The target is a Hypervirulence associated protein TUDOR domain-containing protein from Pleosporaceae.

Target sequence: MARPKTPVNAKAQSKYAKGDRVWVFYDVEWELGTVNGPGGSSESSGRYEVARDADKPNPLVFDTSNIRKK

Starting nanobody, numbered sequentially along the chain: EVQLQESGGGLVQAGGSLRLSCAASGRTFSISYMGWFRQAPGKEREFVAEINWSGGTTYYADSVKGRFTISRDNAKNTVYLQMNSLKPEDTAVYYCAALPNKPYARLYWGQGTQVTVSS

In silico complex, binder last:
Amino acid sequence: MARPKTPVNAKAQSKYAKGDRVWVFYDVEWELGTVNGPGGSSESSGRYEVARDADKPNPLVFDTSNIRKK
Amino acid sequence: EVQLQESGGGLVQAGGSLRLSCAASGRTFSISYMGWFRQAPGKEREFVAEINWSGGTTYYADSVKGRFTISRDNAKNTVYLQMNSLKPEDTAVYYCAALPNKPYARLYWGQGTQVTVSS
């Protein structure tokens, strides 16, 4: 499969807040993480900075197509 | 890696203007966008403005539309924020940010520049 199915009960959203627990799609799988804050305009692509649990010191930017609410 | 150097902050009276600058240096891979965020004491960091690097499309927070203008100088790898009709509510540390044009990119941040608008 090119992308695994979203985790059970994960919900797509257009907006997230700092501290939200989320799944992000990284490389080949969905990974847990925490939203640090906005990563750009909500009007452009809906980007957020997310610290994945597997690599907390190195937050990355994800657009909302790759984020799901836990 | 990308390094960002901000300048232009300071103290200004309400109704006045300031121009912030942010120069990018470091690695040569392309930039997806550059932009500005701000953080006032006791508040969360908020988006202010961004410019897409390839097409020059701009976006603004509602609170600054019509007063602030983001622009760029590609030759200098520099983005500017022209801030007009400043209000005390604009008082904050302003941060420049840049996103590289690559998969799974981190956001790069400047050190911040203080803007203080007195009434």

Every structure here is a model, and every binding outcome is a prediction rather than a measurement.

The first design changes the binder's glutamate 50 to glutamine, tyrosine 59 to arginine and leucine 99 to glutamate. It comes out far behind the starting reference in the prediction. Glu50, in CDR2, forms a salt bridge with the target's Arg47, which neutral glutamine cannot keep. Tyr59 lies against the target's Ser41, Glu43 and Ser44, and Leu99, in CDR3, against its Val61. The mutant has no reliable pose, and the blame cannot be divided.

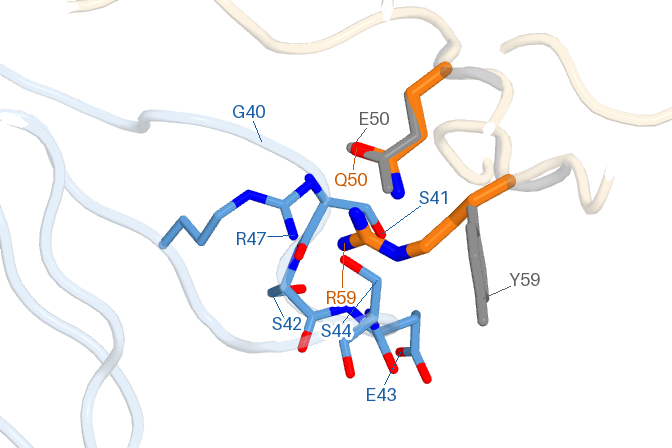
Glutamate 50 to glutamine and tyrosine 59 to arginine, overlaid on the reference pose, with old side chains gray, new ones orange and target residues, including Ser41 and Arg47, blue. These views use one predicted model apiece and draw its polar contacts as dashes; some don't hold up in repeat predictions, and the text doesn't count them.

Changing tyrosine 33 to aspartate, in CDR1, is predicted to destabilize the complex. The tyrosine packs against the target's Arg47 and hydrogen-bonds to its Gly39 backbone. Aspartate trades this for a salt bridge with Arg47, apparently a poor substitute for the ring.

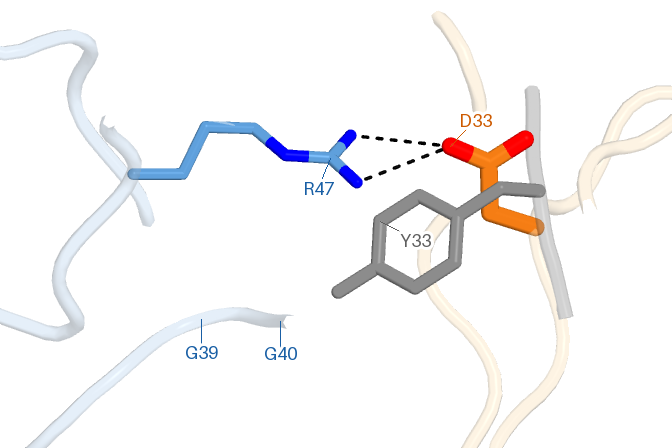
Tyrosine 33 to aspartate, beside the target's Gly39 and Arg47.

Leucine 107 to tyrosine, in CDR3, also comes out behind. The tyrosine keeps leucine's contact with the target's Val61 and adds hydrogen bonds to its Arg47 and Gly39 backbone. However, the binder's Tyr33 and Tyr104 lose their hydrogen bonds to the target backbone, so the larger ring may gain its contacts at their expense.

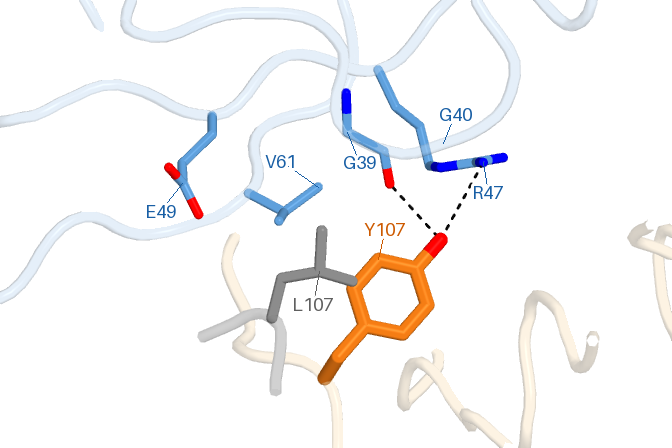
Leucine 107 to tyrosine, with the target's Gly39, Arg47 and Val61.

Pairing tyrosine 33 to methionine with leucine 107 to arginine is predicted to be damaging. The model cannot place this binder with confidence. Removing the ring beside the target's Arg47 could be responsible, as could bringing a charge up to its hydrophobic Val61.

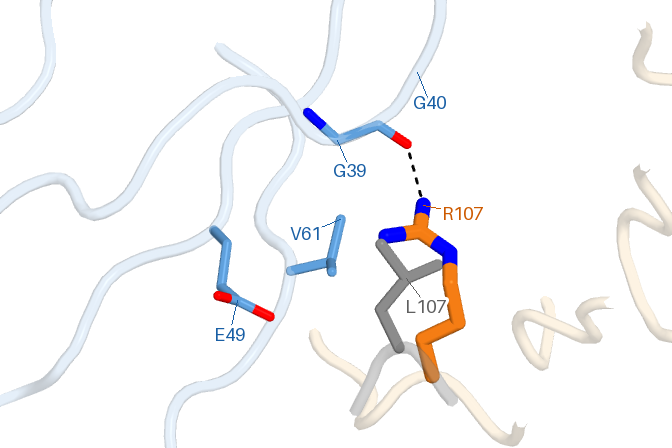
Leucine 107 to arginine, near the target's Gly39, Glu49 and Val61.

Next come tyrosine 33 to asparagine, tyrosine 104 to asparagine and arginine 106 to serine, together predicted to destabilize the complex severely. In the reference, CDR3's Tyr104 rests on the target's Tyr26 and Asp27, while Arg106 only grazes its Pro59 and Leu60. No dependable pose emerges, plausibly because small polar side chains cannot replace the packing of the rings.

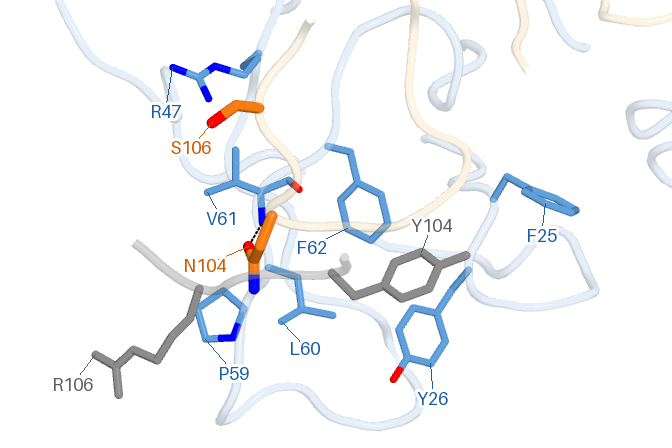
Tyrosine 104 to asparagine and arginine 106 to serine, with the target's Tyr26, Pro59 and Leu60.

Glycine 55 to serine, in CDR2, is predicted to be advantageous, and this design becomes the reference. Neither residue touches the target consistently, so contacts do not explain the gain. In the updated model, the binder's Tyr33 still packs on the target's Arg47 but lacks the hydrogen bond to Gly39.

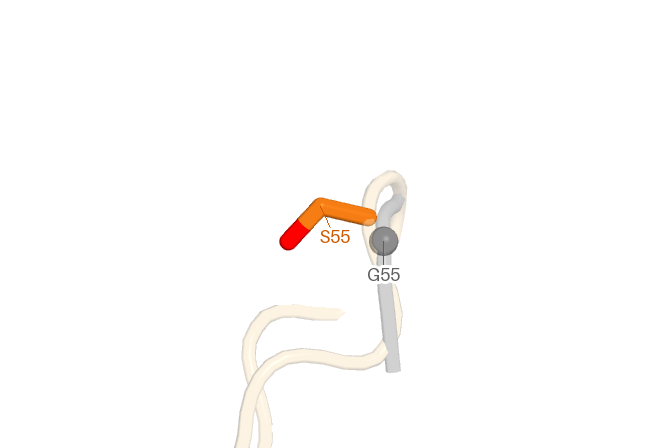
Glycine 55 to serine, with no target residue near enough to draw.

With tyrosine 33 to tryptophan, leucine 99 to lysine and arginine 106 to threonine, the binder falls far behind in the prediction. Its position on the target becomes uncertain. Tryptophan may be too bulky beside the target's Arg47, and lysine puts a charge where leucine meets its Val61, but neither mutation is tested alone.

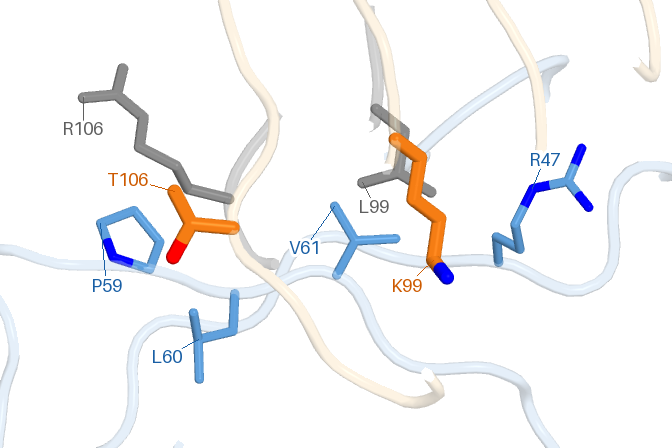
Arginine 106 to threonine and leucine 99 to lysine, near the target's Arg47, Leu60 and Val61.

Tyrosine 33 to lysine plus tyrosine 59 to histidine is predicted to be very damaging. Lysine would bring a positive charge close to the target's Arg47, and histidine offers a smaller ring to its Ser41 and Ser44. Without a credible pose, both explanations remain guesses.

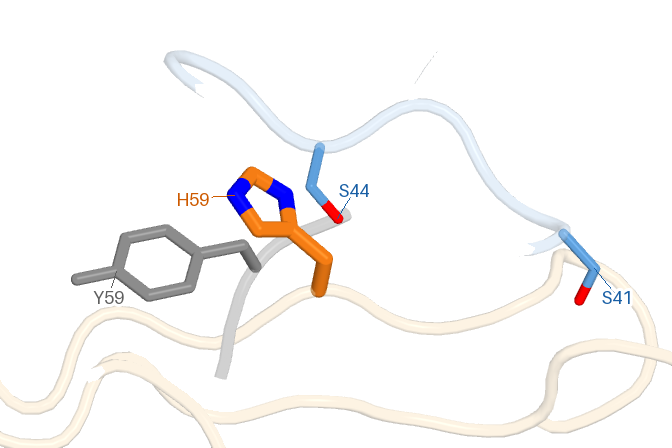
Tyrosine 59 to histidine, beside the target's Ser41 and Ser44.

A design with tyrosine 33 to methionine, alanine 105 to methionine and leucine 107 to valine also lands far behind. The binder's Ala105, in CDR3, makes a backbone-to-backbone hydrogen bond with the target's Val61. A long side chain might disturb that close approach, while a shorter one at 107 might fall short of Val61. The model settles on no convincing arrangement.

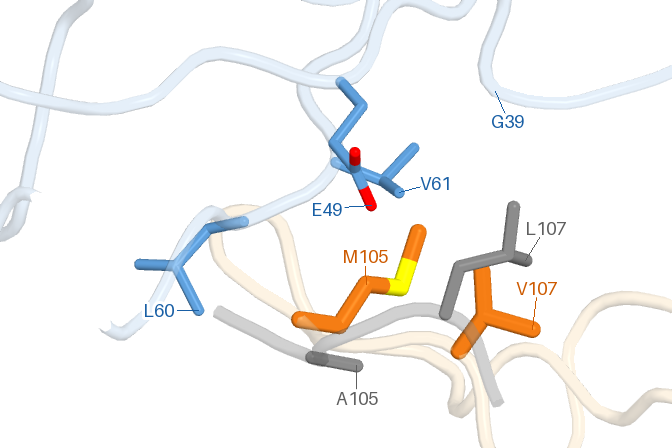
Alanine 105 to methionine and leucine 107 to valine, with the target's Leu60 and Val61.

Tyrosine 33 to phenylalanine is predicted to destabilize the complex sharply. Only a hydroxyl is removed, and the ring still packs on the target's Arg47. The losses appear in the binder's framework, where Phe37 leaves the target's Pro38 and Gly39, and Glu44 loses its salt bridge with the target's Lys18. The whole binder may have shifted.

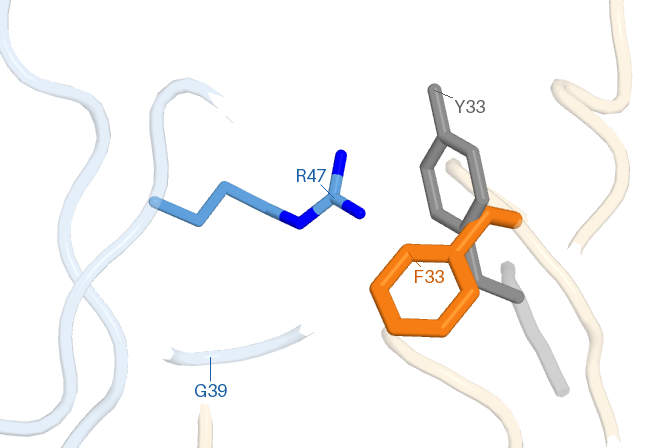
Tyrosine 33 to phenylalanine, next to the target's Gly39 and Arg47.

Combining tyrosine 33 to phenylalanine with tyrosine 104 to proline comes out ahead in the prediction, and both mutations enter the reference. Phe33 stays on the target's Arg47. Proline gives up tyrosine's contacts with the target's Asp27 and nestles against its Tyr26, Leu60 and Phe62, while the binder's Pro103 now reaches the target's Asp63.

Since Phe33 alone fares badly, the proline makes the difference. Its compact, nonpolar ring probably suits this hydrophobic patch and may stiffen CDR3. Whether it would do as well alongside Tyr33 is untested.

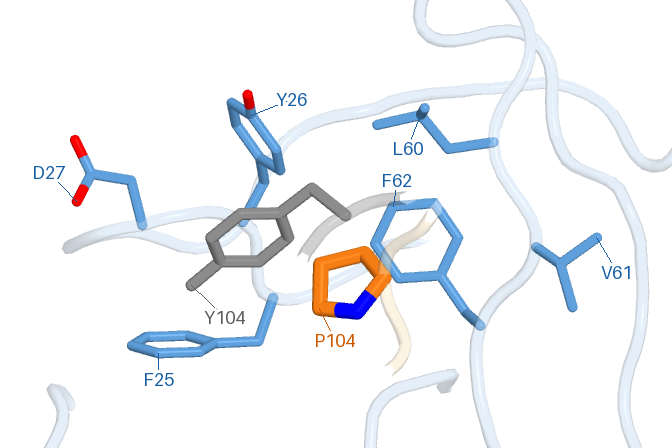
Tyrosine 104 to proline, among the target's Tyr26, Leu60 and Phe62.

Phenylalanine 33 to histidine, glutamate 50 to asparagine and alanine 105 to valine are together predicted to be highly damaging. No trustworthy pose remains. The design alters the ring and removes the charge that meet the target's Arg47, and adds a branched side chain where the binder's backbone pairs with the target's Val61. Any of these could matter.

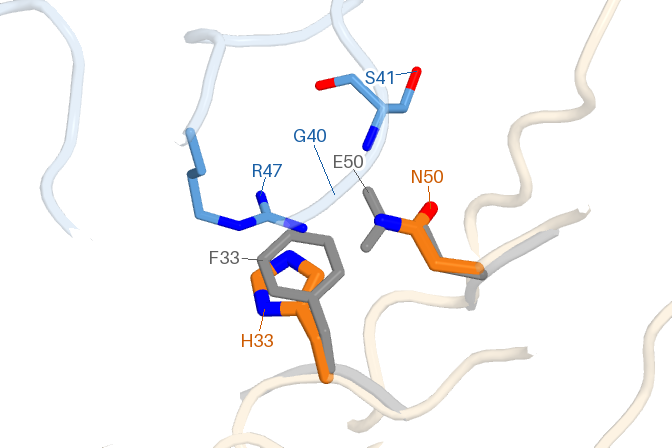
Glutamate 50 to asparagine and phenylalanine 33 to histidine, overlaid on the reference pose near the target's Ser41 and Arg47.

Leucine 107 to methionine is predicted to be tolerated, finishing about level, so the reference stands. Methionine keeps the contact with the target's Val61 and extends to its Gly39. A flexible hydrophobic chain seems to fit here, though the extra reach brings no clear benefit.

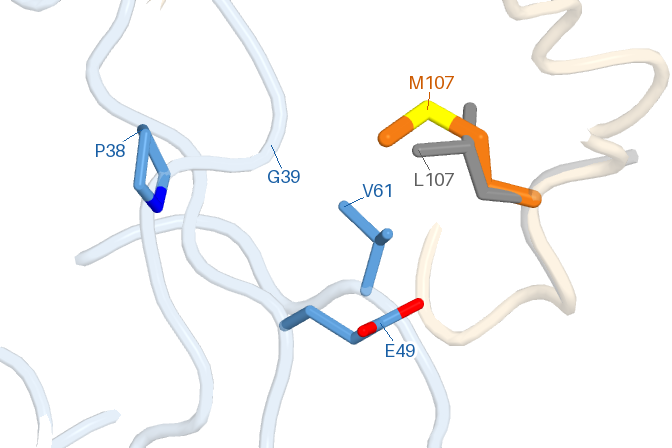
Leucine 107 to methionine, with the target's Gly39 and Val61.

After leucine 99 to phenylalanine, the prediction puts the design far behind. In the current reference, leucine touches the target's Arg47 and Val61. Phenylalanine lies against its Gly39 and Gly40 instead, and the binder's Phe33 loses hold of Arg47. Being hydrophobic is apparently not enough at this position, where shape also counts.

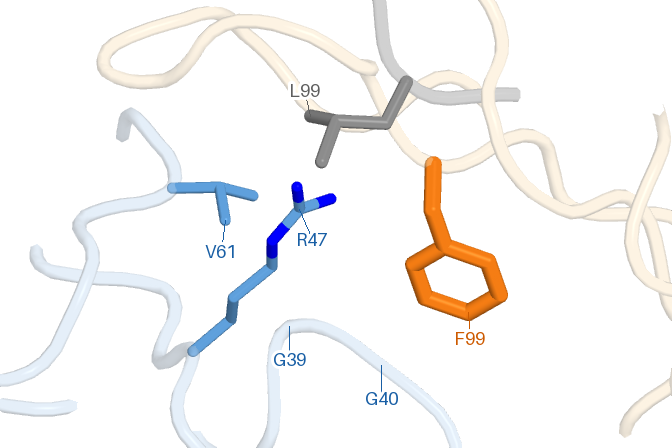
Leucine 99 to phenylalanine, with the target's Gly39, Gly40, Arg47 and Val61.

Serine 32 to tyrosine, alanine 105 to serine and leucine 107 to methionine are jointly predicted to stabilize the complex, and all three are carried forward. Position 32, in CDR1, makes no lasting contact before or after. Ser105 preserves the backbone hydrogen bond to the target's Val61, and Met107 again touches its Gly39 and Val61.

Elsewhere, the binder's Phe33 gains the target's Ser44, Pro103 gains its Arg47, and framework Trp109 hydrogen-bonds to its Glu49, although Pro104 slips off its Leu60. Met107 alone made no clear difference, so the gain probably involves at least one of the other mutations.

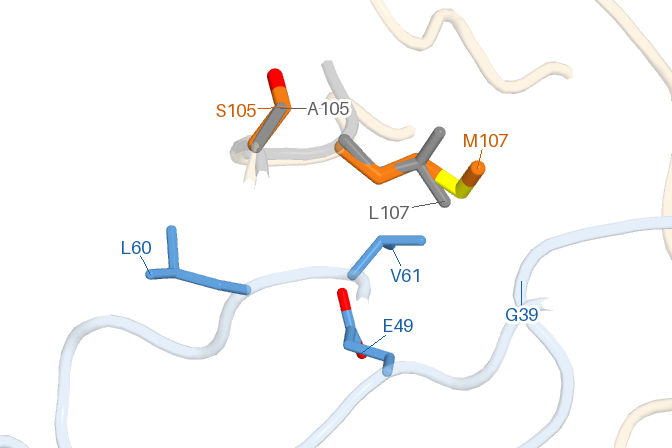
Leucine 107 to methionine and alanine 105 to serine, near the target's Gly39 and Val61.

Serine 54 to isoleucine with proline 104 to glycine is predicted to destabilize the complex greatly. CDR2's position 54 has no consistent target contact either way. Gly104 forms a backbone hydrogen bond with the target's Val61 but abandons proline's packing on its Tyr26 and Phe62, and the binder's Phe33, Glu50 and Pro103 also lose contacts. A looser CDR3 is a plausible cause, though the isoleucine cannot be ruled out.

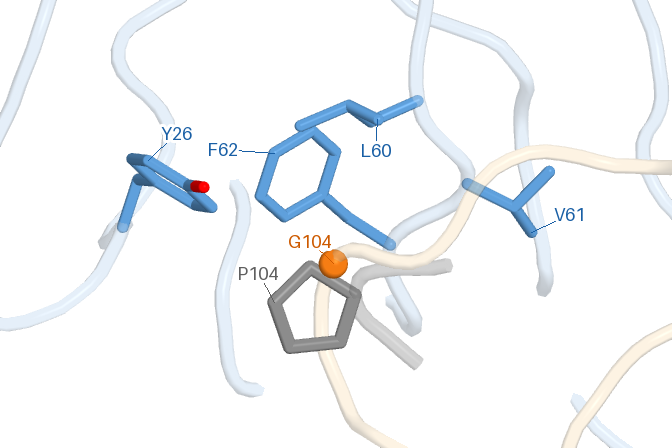
Proline 104 to glycine, with the target's Tyr26, Val61 and Phe62.

Asparagine 101 to aspartate, in CDR3, is predicted to be neutral and is not kept. Neither side chain engages the target steadily. A salt bridge appears between the binder's Glu44 and the target's Lys18, without moving the outcome.

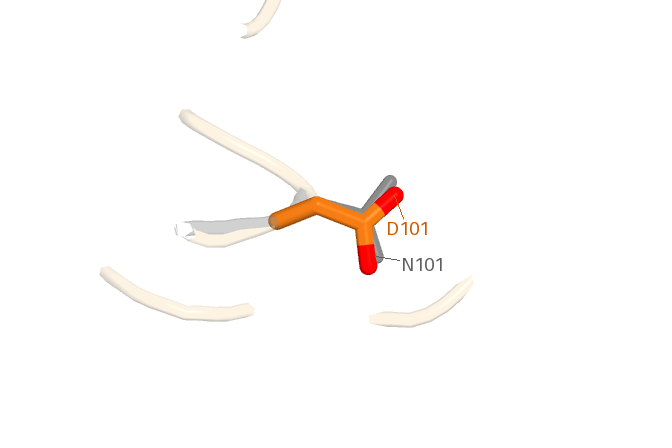
Asparagine 101 to aspartate, with no target residue close enough to show.

Changing glutamate 50 to serine, leucine 99 to glutamate and proline 103 to tyrosine leaves the design far behind in the prediction. In the reference, Glu50 bonds with the target's Ser41, Ser44 and Arg47, Leu99 covers its Val61, and Pro103 sits against its Arg47, Val61, Phe62 and Asp63. With all three replaced, the pose is unresolved, and no single culprit can be named.

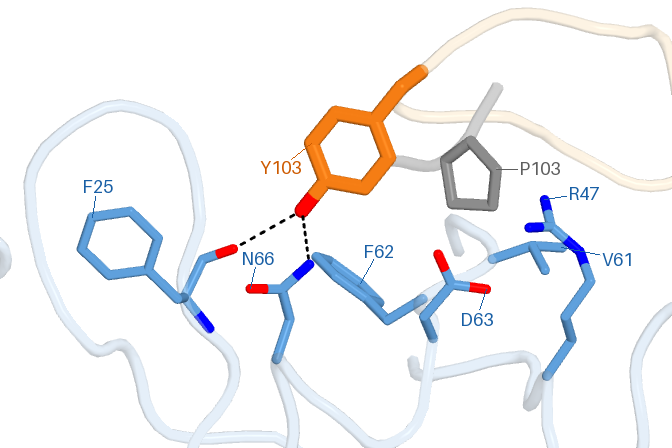
Proline 103 to tyrosine, with the target's Arg47, Val61, Phe62 and Asp63.

The best design overall carries Tyr32, Phe33, Ser55, Pro104, Ser105 and Met107. It comes out far ahead of the starting nanobody in the prediction, with a confidently modeled interface.

Final sequence: EVQLQESGGGLVQAGGSLRLSCAASGRTFSIYFMGWFRQAPGKEREFVAEINWSSGTTYYADSVKGRFTISRDNAKNTVYLQMNSLKPEDTAVYYCAALPNKPPSRMYWGQGTQVTVSS

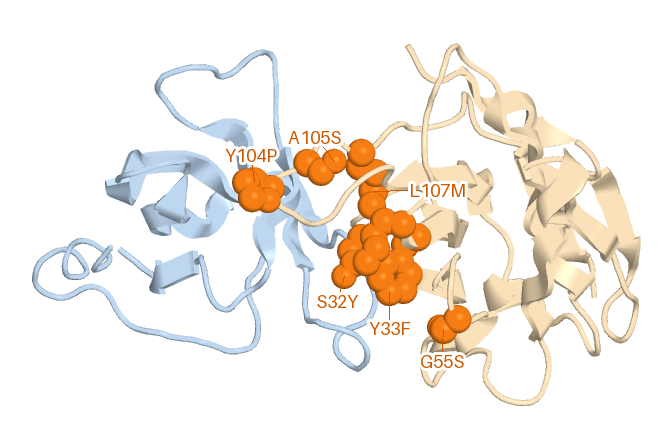
The final complex, with the target pale blue, the binder pale orange and side chains that differ from the start as orange spheres.

Around the target's Arg47 and its loop from Gly39 to Ser44, the predictions favor a binder with an aromatic ring at 33, glutamate at 50 and tyrosine at 59, although the last two were only ever changed alongside other mutations. Phenylalanine at 33 is favored only in company with Pro104. The framework contributes too, with Phe37 and Phe47 packing on this stretch of the target, and Arg45 and Lys65 forming salt bridges with its Glu49 and Glu43.

At the target's Tyr26, Val61 and Phe62, the predictions favor compact, largely nonpolar side chains from CDR3: leucine at 99, prolines at 103 and 104, and leucine or methionine at 107. A small residue at 105, alanine or serine, accommodates the backbone hydrogen bond to Val61. They disfavor aromatic rings at 99 or 107 and aspartate at 33, and every design that puts a charge at 99 or 107 falls behind. New polar contacts appear to be a poor bargain when they displace existing packing.